Side-chain swaps in a minibinder for an outer membrane β-barrel protein

The target, an outer membrane protein beta-barrel domain-containing protein from unclassified Acidobacteriota: MRKTFFFMLLILHGFSGILRGQERFGFEIGGYAARANWQERRFQVGPPQASPPFSVGFNYDDTNAYGIRFNLLSQNHWGGELAYSYQKNTVRLTRQSSTPVVLSGGVHHFFYNMVFYPMHYSARRVMPFATVGLGVAGYHLSDLARARAADPRVYGIGNLESIDNRFAFNYGVGVKVGVFSHFGIRADLRHLFSDVPRYGLLKESSNRNQFVLPTHGKLQTYEGSAGIYFHFLK

The 73-residue starting binder: DEPVLNIFYAEIIAKNKDGSGSLTIHIFVFVYSDDEDDVFGAYLFFRSFTFFIIDFFRSNPDIDVDYDMSFFR

The predicted pose of the binder on its target:
């Protein structure tokens, strides 16, 4: 049985604008919509020389994600970004000669990114950027999906866990376009990685009737996004 | 076998070199888990974020940055 819960807390004090160079710091808040394209994975079940060879497919639907971003800005080439997004999604597990297992749920993404601006960051109209970051992919299943997974009349694959949080990594490129002095639009292309969620399914079992998911490697997602941002120059 | 609470804590103190002011940032990352790979992933996240904040302030030549990091299980 696998359970992991993450929580982060920040506490600041002494901050009131008393640090020198305060005019060199800025803050942005924004929202975005993205289209997420998920890599299909396929994992071999049993020995590689088995006859016939068996595999289990693992595939999330391509779907829309929606999120928020908070950015710290400086007058140099570097900034920071804290990003959260959510997508409702359905994972499909397939075996040879079987009806696919269809499990509804969703994915949370929490990322902390470094942002690089090739040009000095300013109130310029057009600002290209690149990002790289680490975070968490919070995979979850709906109550309905878990009920259907457990019901022998439907899937009968066992009692799945409702949450499976995985370490994640992302990188991307994008452009910001200032529309007004405090408001702009942004577009990103992003490549996301995490471990593959199993929702409590075993990698292997001596029970031939046990549904197993022998995961390895990373699950990849490509996102294209558009969003808005509002910034506070200080 | 049982999930265990792990706490990663950092204290970052940014001070003007002339002594005129300061800012203190406390960073807590809590991970309740029975999987050491997830605890290690949380540690990497915590460490990366902490050093980003440190480097952000150290990019300003008028500011000194001190820090400390702790782990509790």
């Amino acid at each position: 049985m696998r359970k992991t819960f993450f929580f982060m807390l920040l506490i600041l004090h002494g901050f009131s604008g008393i640090l020198r160079g305060q005019e060199r710091f800025g803050f942005e808040i924004g929202g975005y919509a993205a289209r997420a394209n998920w890599q299909e994975r396929r994992f071999q079940v049993g020995p590689p020389q088995a006859s016939p060879p068996f595999s289990v497919g693992f595939n999330y639907d391509d779907t829309n994600a929606y999120g928020i971003r908070f950015n710290l800005l400086s007058q140099n080439h570097w900034g920071g970004e804290l990003a959260y997004s959510y997508q409702k999604n359905t994972v499909r597990l397939t075996r040879q000669s079987s009806t696919p297992v269809v499990l509804s749920g969703g994915v949370h993404h929490f990322f902390y990114n470094m942002v690089f601006y090739p040009m000095h960051y300013s109130a310029r109209r057009v600002m290209p950027f690149a990002t790289v970051g680490l975070g968490v992919a919070g995979y979850h299943l709906s109550d309905l999906a878990r009920a259907r997974a457990a019901d022998p009349r439907v899937y009968g694959i066992g009692n799945l866990e409702s949450i499976d949080n995985r370490f994640a990594f992302n990188y991307g490129v994008g452009v910001k376009v200032g529309v007004f002095s405090h408001f702009g639009i942004r577009a990103d292309l992003r490549h996301l990685f995490s471990d593959v969620p199993r929702y409590g399914l075993l990698k292997e079992s001596s029970n031939r009737n046990q549904f197993v998911l022998p995961t390895h490697g990373k699950l990849q997602t490509y996102e294209g996004s558009a969003g808005i941002y509002f910034h506070f120059l200080k | 076998d049982e999930p265990v609470l792990n706490i990663f804590y950092a204290e970052i103190i940014a001070k003007n070199k002339d002594g005129s002011g300061s800012l203190t940032i406390h960073i807590f990352v809590f991970v309740y888990s029975d999987d050491e790979d997830d605890v290690f992933g949380a540690y990497l996240f915590f460490r990366s974020f902490t050093f980003f904040i440190i480097d952000f302030f150290r990019s300003n030549p008028d500011i000194d940055v001190d820090y400390d990091m702790s782990f509790f299980r």

The binder's second strand pairs with the target's N-terminal strand, from F5 to H13. Its helix lies across target F6, M8 and L10 and reaches a largely hydrophobic surface around Y112. All structures and verdicts here come from computation, and no affinity has been measured. Swaps always name binder residues, and each design is made from and compared with the parent, the best design so far.

1. What do Y32V and D62N do to the starting design? Y32 pairs backbones with target F5 and packs against it, while D62 grazes target R20. Both swaps are predicted to be tolerated, with no clear gain, so the parent stays. V32 loses the packing but keeps the backbone hydrogen bond, and N62 has no lasting partner. Strand pairing probably matters more here than the ring.

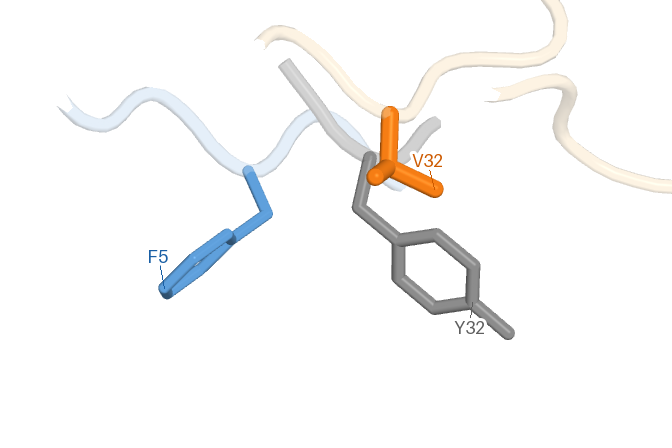
Y32V beside target F5, with the old side chain gray, the new one orange and target residues blue. Each close-up shows one of several predicted models, with close polar atoms joined by dashes; the discussion ignores those that don't recur across predictions.

2. What if Y32V comes with D55F, at a helix position with no steady hold on the target? The modelled interface is about as good as before, and the parent is kept. V32 again pairs with target F5, and F55 reaches target M114, a hydrophobic contact that brings no evident net benefit.

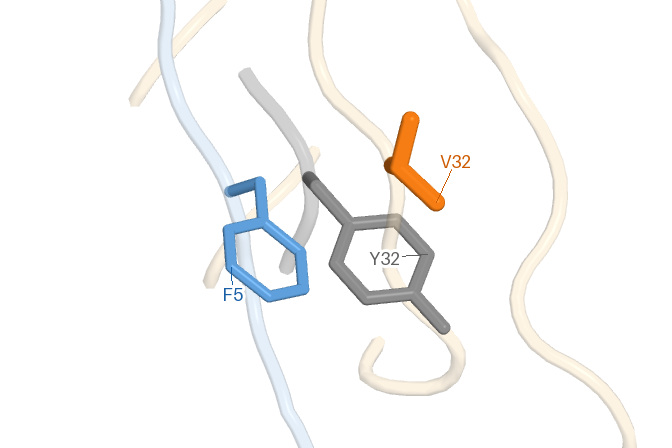
Y32V next to target F5.

3. How does Y32D fare with G41Y, where the helix glycine only brushes target F167? The modelled interface improves, and this design becomes the parent. D32 retains both pairing and packing with target F5. Y41 packs against target L134 and F167 and hydrogen-bonds to the backbone of G135 and A168. Filling the space beside a glycine is the likelier source of the gain, though both swaps arrive together.

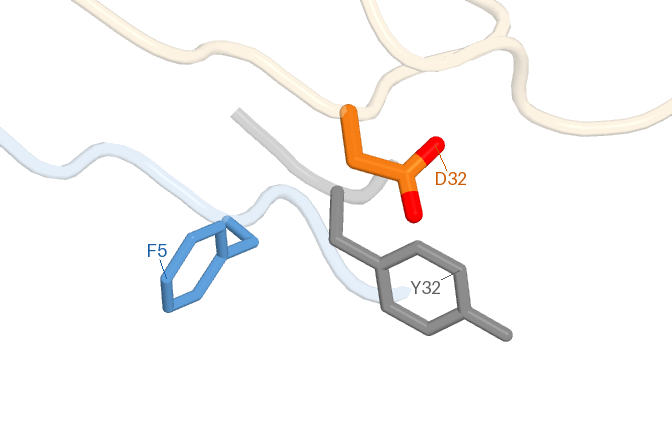
Y32D alongside target F5.

4. Can the new parent take S33E, Y41S and F45Y? S33 hydrogen-bonds to target T4, Y41 holds the patch around target F167, and F45 sits among target F6, M8, F110, Y112 and L134. The combination is predicted to be severely damaging, leaving no reliable binding pose. Losing a ring, crowding T4 or burying a hydroxyl could each be responsible.

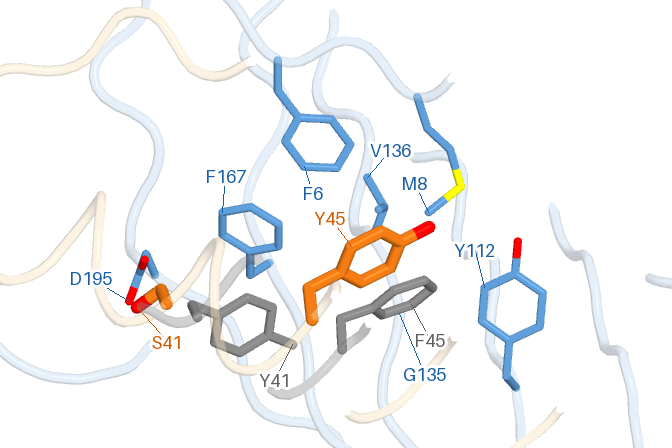
F45Y and Y41S with target F6, M8, Y112, V136 and F167.

5. What follows from F56Y and N60S? F56 rests on target F25, L72 and S74, and N60 hydrogen-bonds to the backbone of target R20. The pair is expected to reduce affinity sharply. Y56 keeps the old neighbors and adds target L73, but S60 loses the hydrogen bond, and binder F45 and F52 shed some packing. The shorter serine or the more polar ring may unsettle the helix.

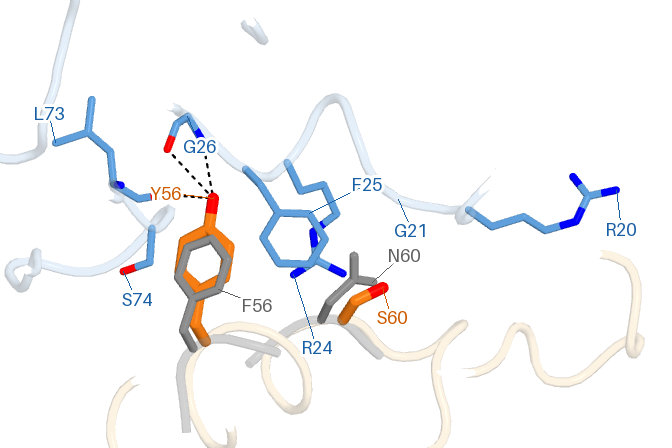
F56Y and N60S near target R20, F25, L73 and S74.

6. What happens with Y41A and D62Q? Y41 lies against target L134 and F167, and in this parent D62 forms a salt bridge with target R24. The modelled interface deteriorates so far that the binder cannot be placed with confidence. Alanine cannot fill a tyrosine's space and glutamine lacks the charge, so either loss may contribute.

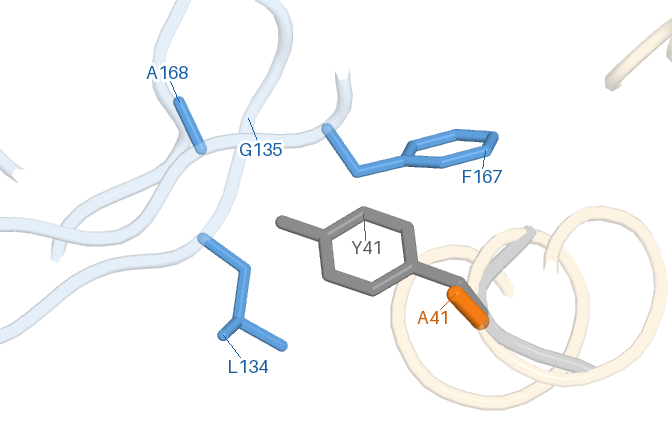
Y41A laid onto the parent's pose, with target L134, G135, F167 and A168.

7. How do two added hydroxyls, F28Y and F56Y, affect the fit? F28 pairs with and packs on target L9, while F56 touches target F25, L72 and S74. A large drop in affinity is predicted. Y28 keeps its contacts, and Y56 leaves L72 for target L73, hydrogen-bonding to its backbone. F56Y is common to this design and design 5, which casts suspicion on the hydroxyl without isolating it.

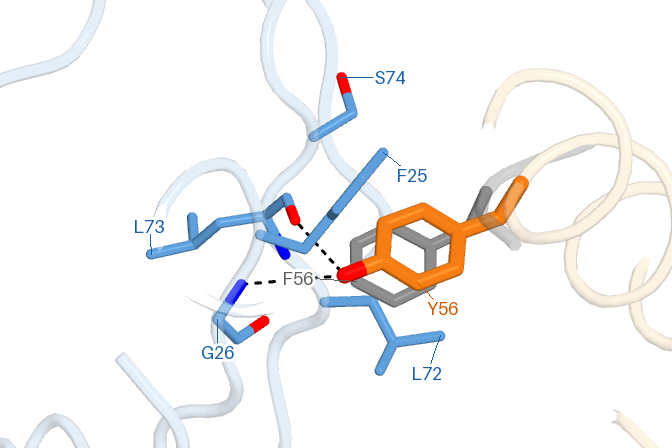
F56Y among target F25, L72, L73 and S74.

8. What about S20P and A42L? S20, in a loop, skims target S16, G17 and R20, and A42 faces target F6. These swaps are predicted to be highly damaging, and no dependable pose emerges. Leucine may be too large for the gap between helix and strand, or proline may distort the loop.

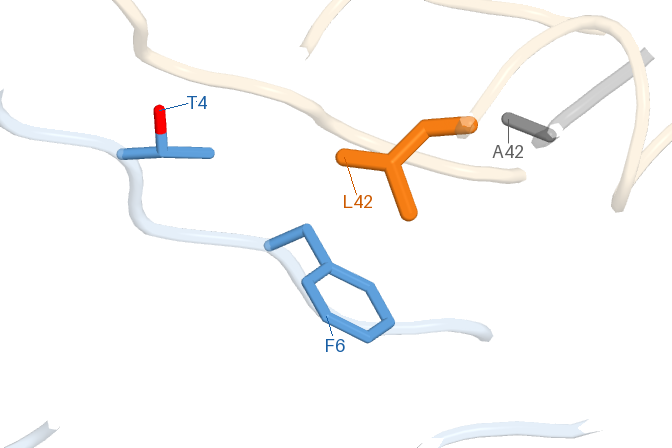
A42L beside target T4 and F6.

9. Are S33D and Y41F interchangeable with the residues they replace? S33 hydrogen-bonds to target T4, and Y41 to the backbone of target G135 and A168. Affinity is expected to fall steeply, with the binder's position left uncertain. Phenylalanine keeps the ring but lacks the hydroxyl, which may matter, although a charge beside T4 could also explain the result.

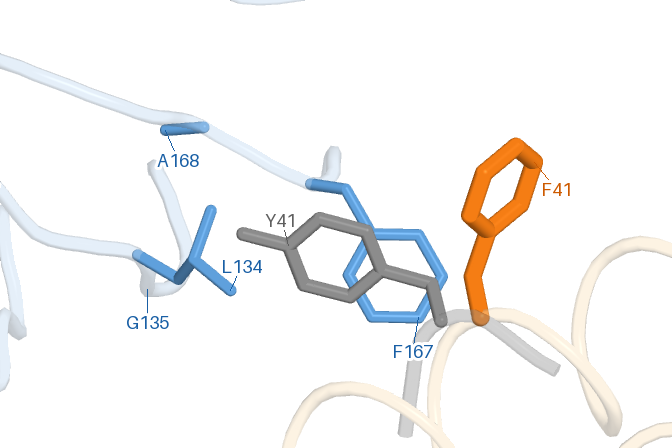
Y41F with target L134, G135, F167 and A168.

10. What comes of I27K and Y41I? I27 packs on target L10, and Y41 spans target L134 and F167. The modelled interface deteriorates badly. K27 lies against target M8 and L10, while I41 keeps only L134. A charge among hydrophobic side chains and a shortened reach at 41 are both plausible costs.

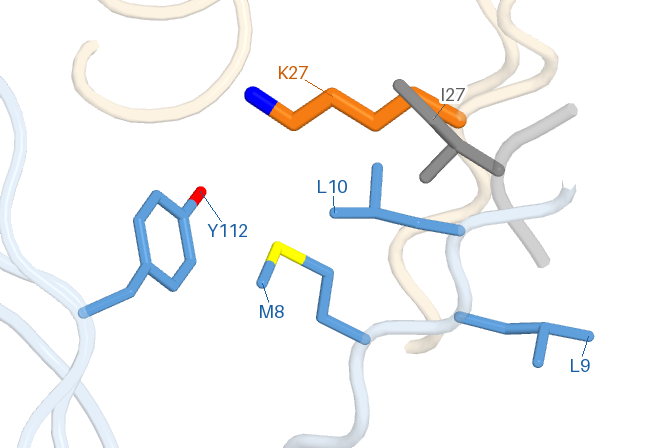
I27K near target M8, L9, L10 and Y112.

11. How do L23S and N60D compare with the parent? L23 packs on target H13 and L19, and N60 bonds to the backbone of target R20. Together they are expected to reduce affinity greatly. S23 retains only L19, and D60 trades its hydrogen bond for a salt bridge with target R24 and packing on F25. The new ion pair apparently cannot offset what is lost.

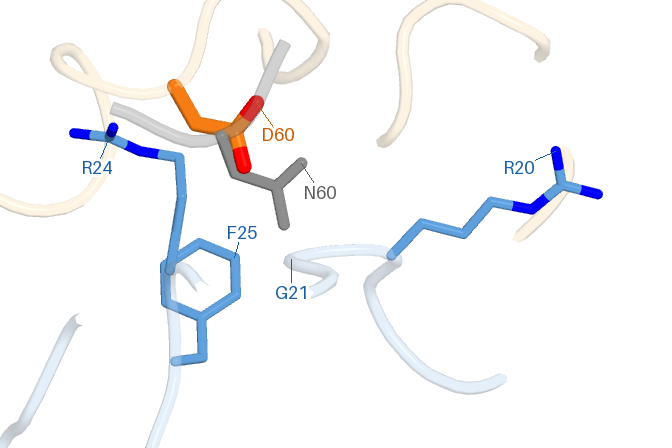
N60D with target R20, G21, R24 and F25.

12. What is the effect of A14I, L23I and H26F? A14 touches target L19, L23 touches target H13 and L19, and H26 pairs with target I11 and hydrogen-bonds to H13. The set is predicted to be damaging, though less drastically. I14 stays on L19, I23 exchanges H13 for target L12, and F26 packs on H13 without bonding to it. Binder S22 also loses its pairing with target F15, so the strand's end may be fraying.

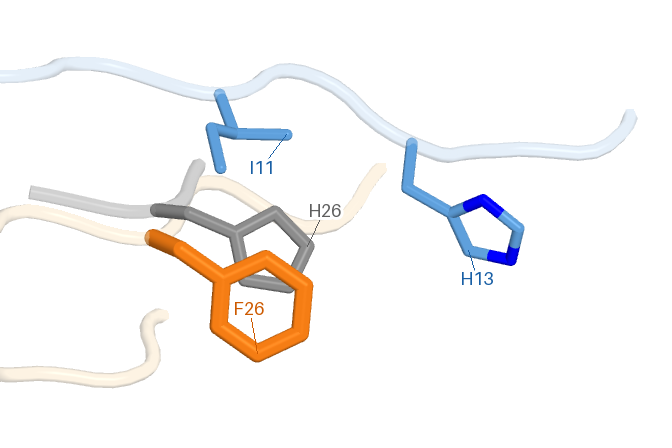
H26F beside target I11 and H13.

13. What do the smaller side chains of S48G and F56V bring? S48 lies on target Y112, and F56 covers target F25, L72 and S74. The modelled interface becomes far poorer. G48 merely grazes target M114, and V56 holds only F25. Lost packing is a likely cause, and glycine may also loosen the helix.

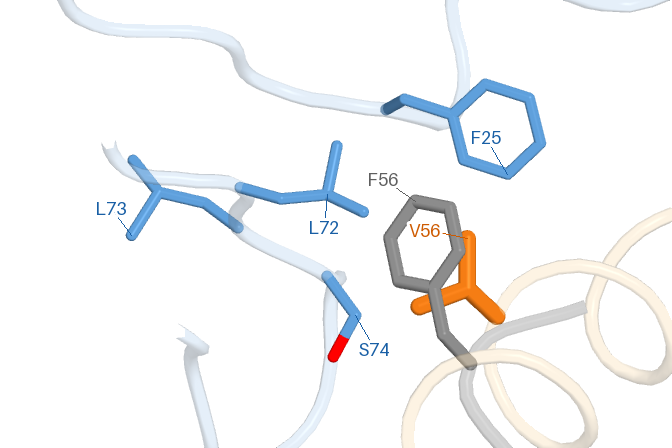
F56V with target F25, L72, L73 and S74.

14. How do D32V and D55F behave in this parent? D32 pairs with and packs on target F5, while D55 has no regular partner. The swaps are predicted to be advantageous, making this the new parent. The pose shifts: V32 keeps the backbone bond, F55 meets target M114, and binder N16 gains a hydrogen bond to target Q22. This sequence differs from design 2 only by G41Y, so Y41 appears to be what sets it ahead of that design.

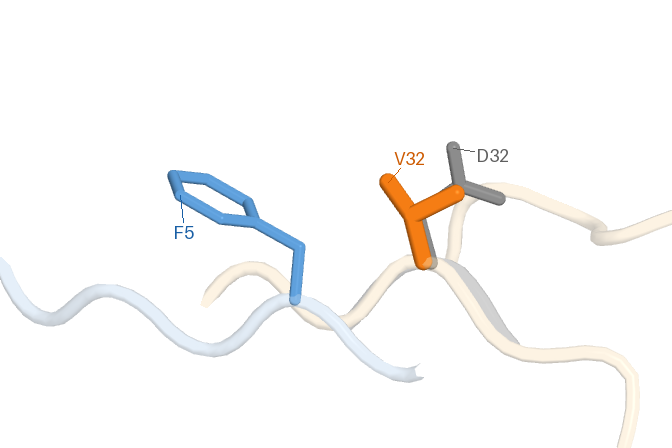
D32V at target F5, with the old binder laid onto the new pose.

15. What results from D35W, T50S and D62N? D35 forms a salt bridge with target R2, T50 makes no lasting contact, and D62 now hydrogen-bonds to target Q75. The trio is expected to enhance affinity and is carried forward. W35 packs on R2, S50 stays free, and N62 only brushes target Q22, while binder F52 gains target G80 and L82. Tryptophan can stack favorably against arginine, but no single swap can be credited.

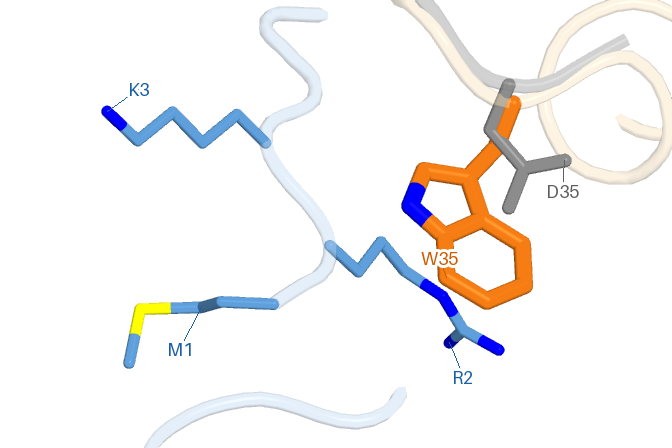
D35W next to target M1, R2 and K3.

16. How does this parent respond to F49G and F52M? F49 packs on target M8, L10 and Y112, and F52 on target G80, L82, Y112, N113 and M114. The predicted damage is severe, with no convincing placement of the binder. Removing both rings probably hollows out the center of the interface.

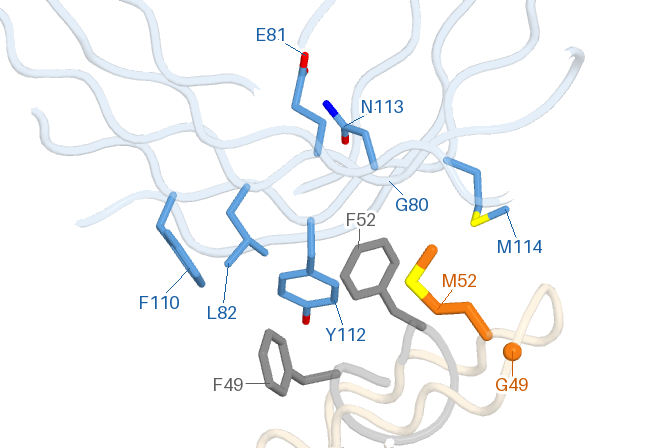
F52M and F49G laid onto the parent's pose, with target G80, L82, F110, Y112 and M114.

17. And S22G with F52L? S22 lightly touches target H13, G14, G17 and I18, while F52 covers the patch from target G80 to M114. A major loss of affinity is expected, and the pose is again unresolved. Like methionine, leucine may be a poor substitute for a flat ring here, though glycine could also weaken the binder's strand.

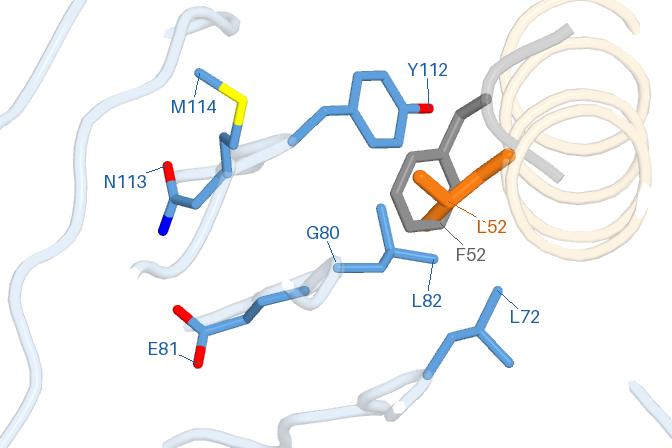
F52L among target L72, G80, L82, Y112 and M114.

18. What do H26I, F30V and V32Y do along the paired strand? H26 and F30 pair with and pack on target I11 and F7, and V32 pairs with target F5. The modelled interface deteriorates drastically, and no trustworthy pose remains. The parent's contacts do not settle why. Since the starting design accommodates Y32, the lost rings at 26 and 30 are the likelier suspects.

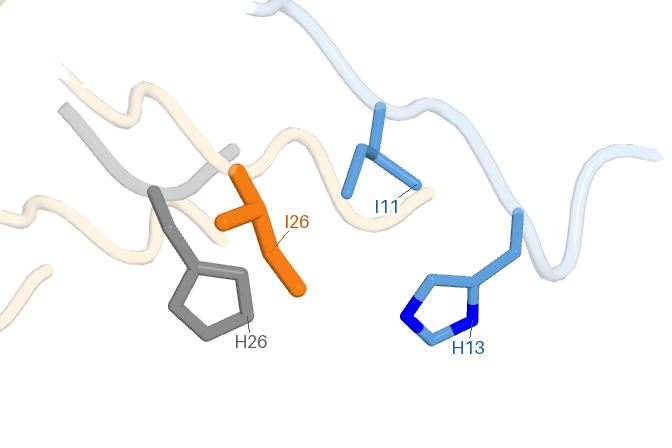
H26I beside target I11 and H13.

Design 15 is the best overall, with a confidently modelled interface predicted to be far better than the starting one. It carries Y32V, D35W, G41Y, T50S, D55F and D62N: DEPVLNIFYAEIIAKNKDGSGSLTIHIFVFVVSDWEDDVFYAYLFFRSFSFFIIFFFRSNPNIDVDYDMSFFR

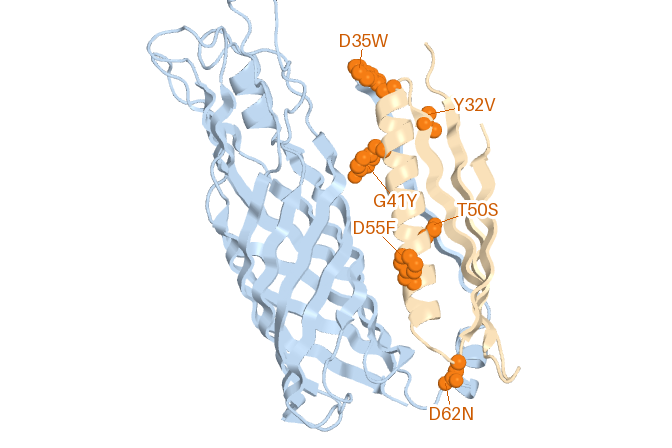
The whole final complex, with the target pale blue, the binder pale orange and side chains that differ from the start as orange spheres.

The predictions favor a binder that pairs its backbone with target F5 to H13 through positions 24, 26, 28, 30 and 32. Along that strand they favor hydrophobic L23, I27, F28 and F30, together with H26, while position 32 accepts varied side chains.

On the helix, they favor aromatic rings: F45, F49 and F52 around target M8, L10 and Y112, and F56 near target L72 and S74. Tyrosine at 41 is the best-supported gain, packing on target V136, R166 and F167 in the final model. Small A42 fits against target F6, and polar S33, S48 and N60 supply hydrogen bonds. W35 on target R2 belongs to the best design, though its own contribution is uncertain.

The predictions argue against shrinking the helix's rings, adding hydroxyls to interface phenylalanines, enlarging 42, or placing a charge at 27 or 33. Each of these changes comes with another swap, so they are cautions rather than isolated effects.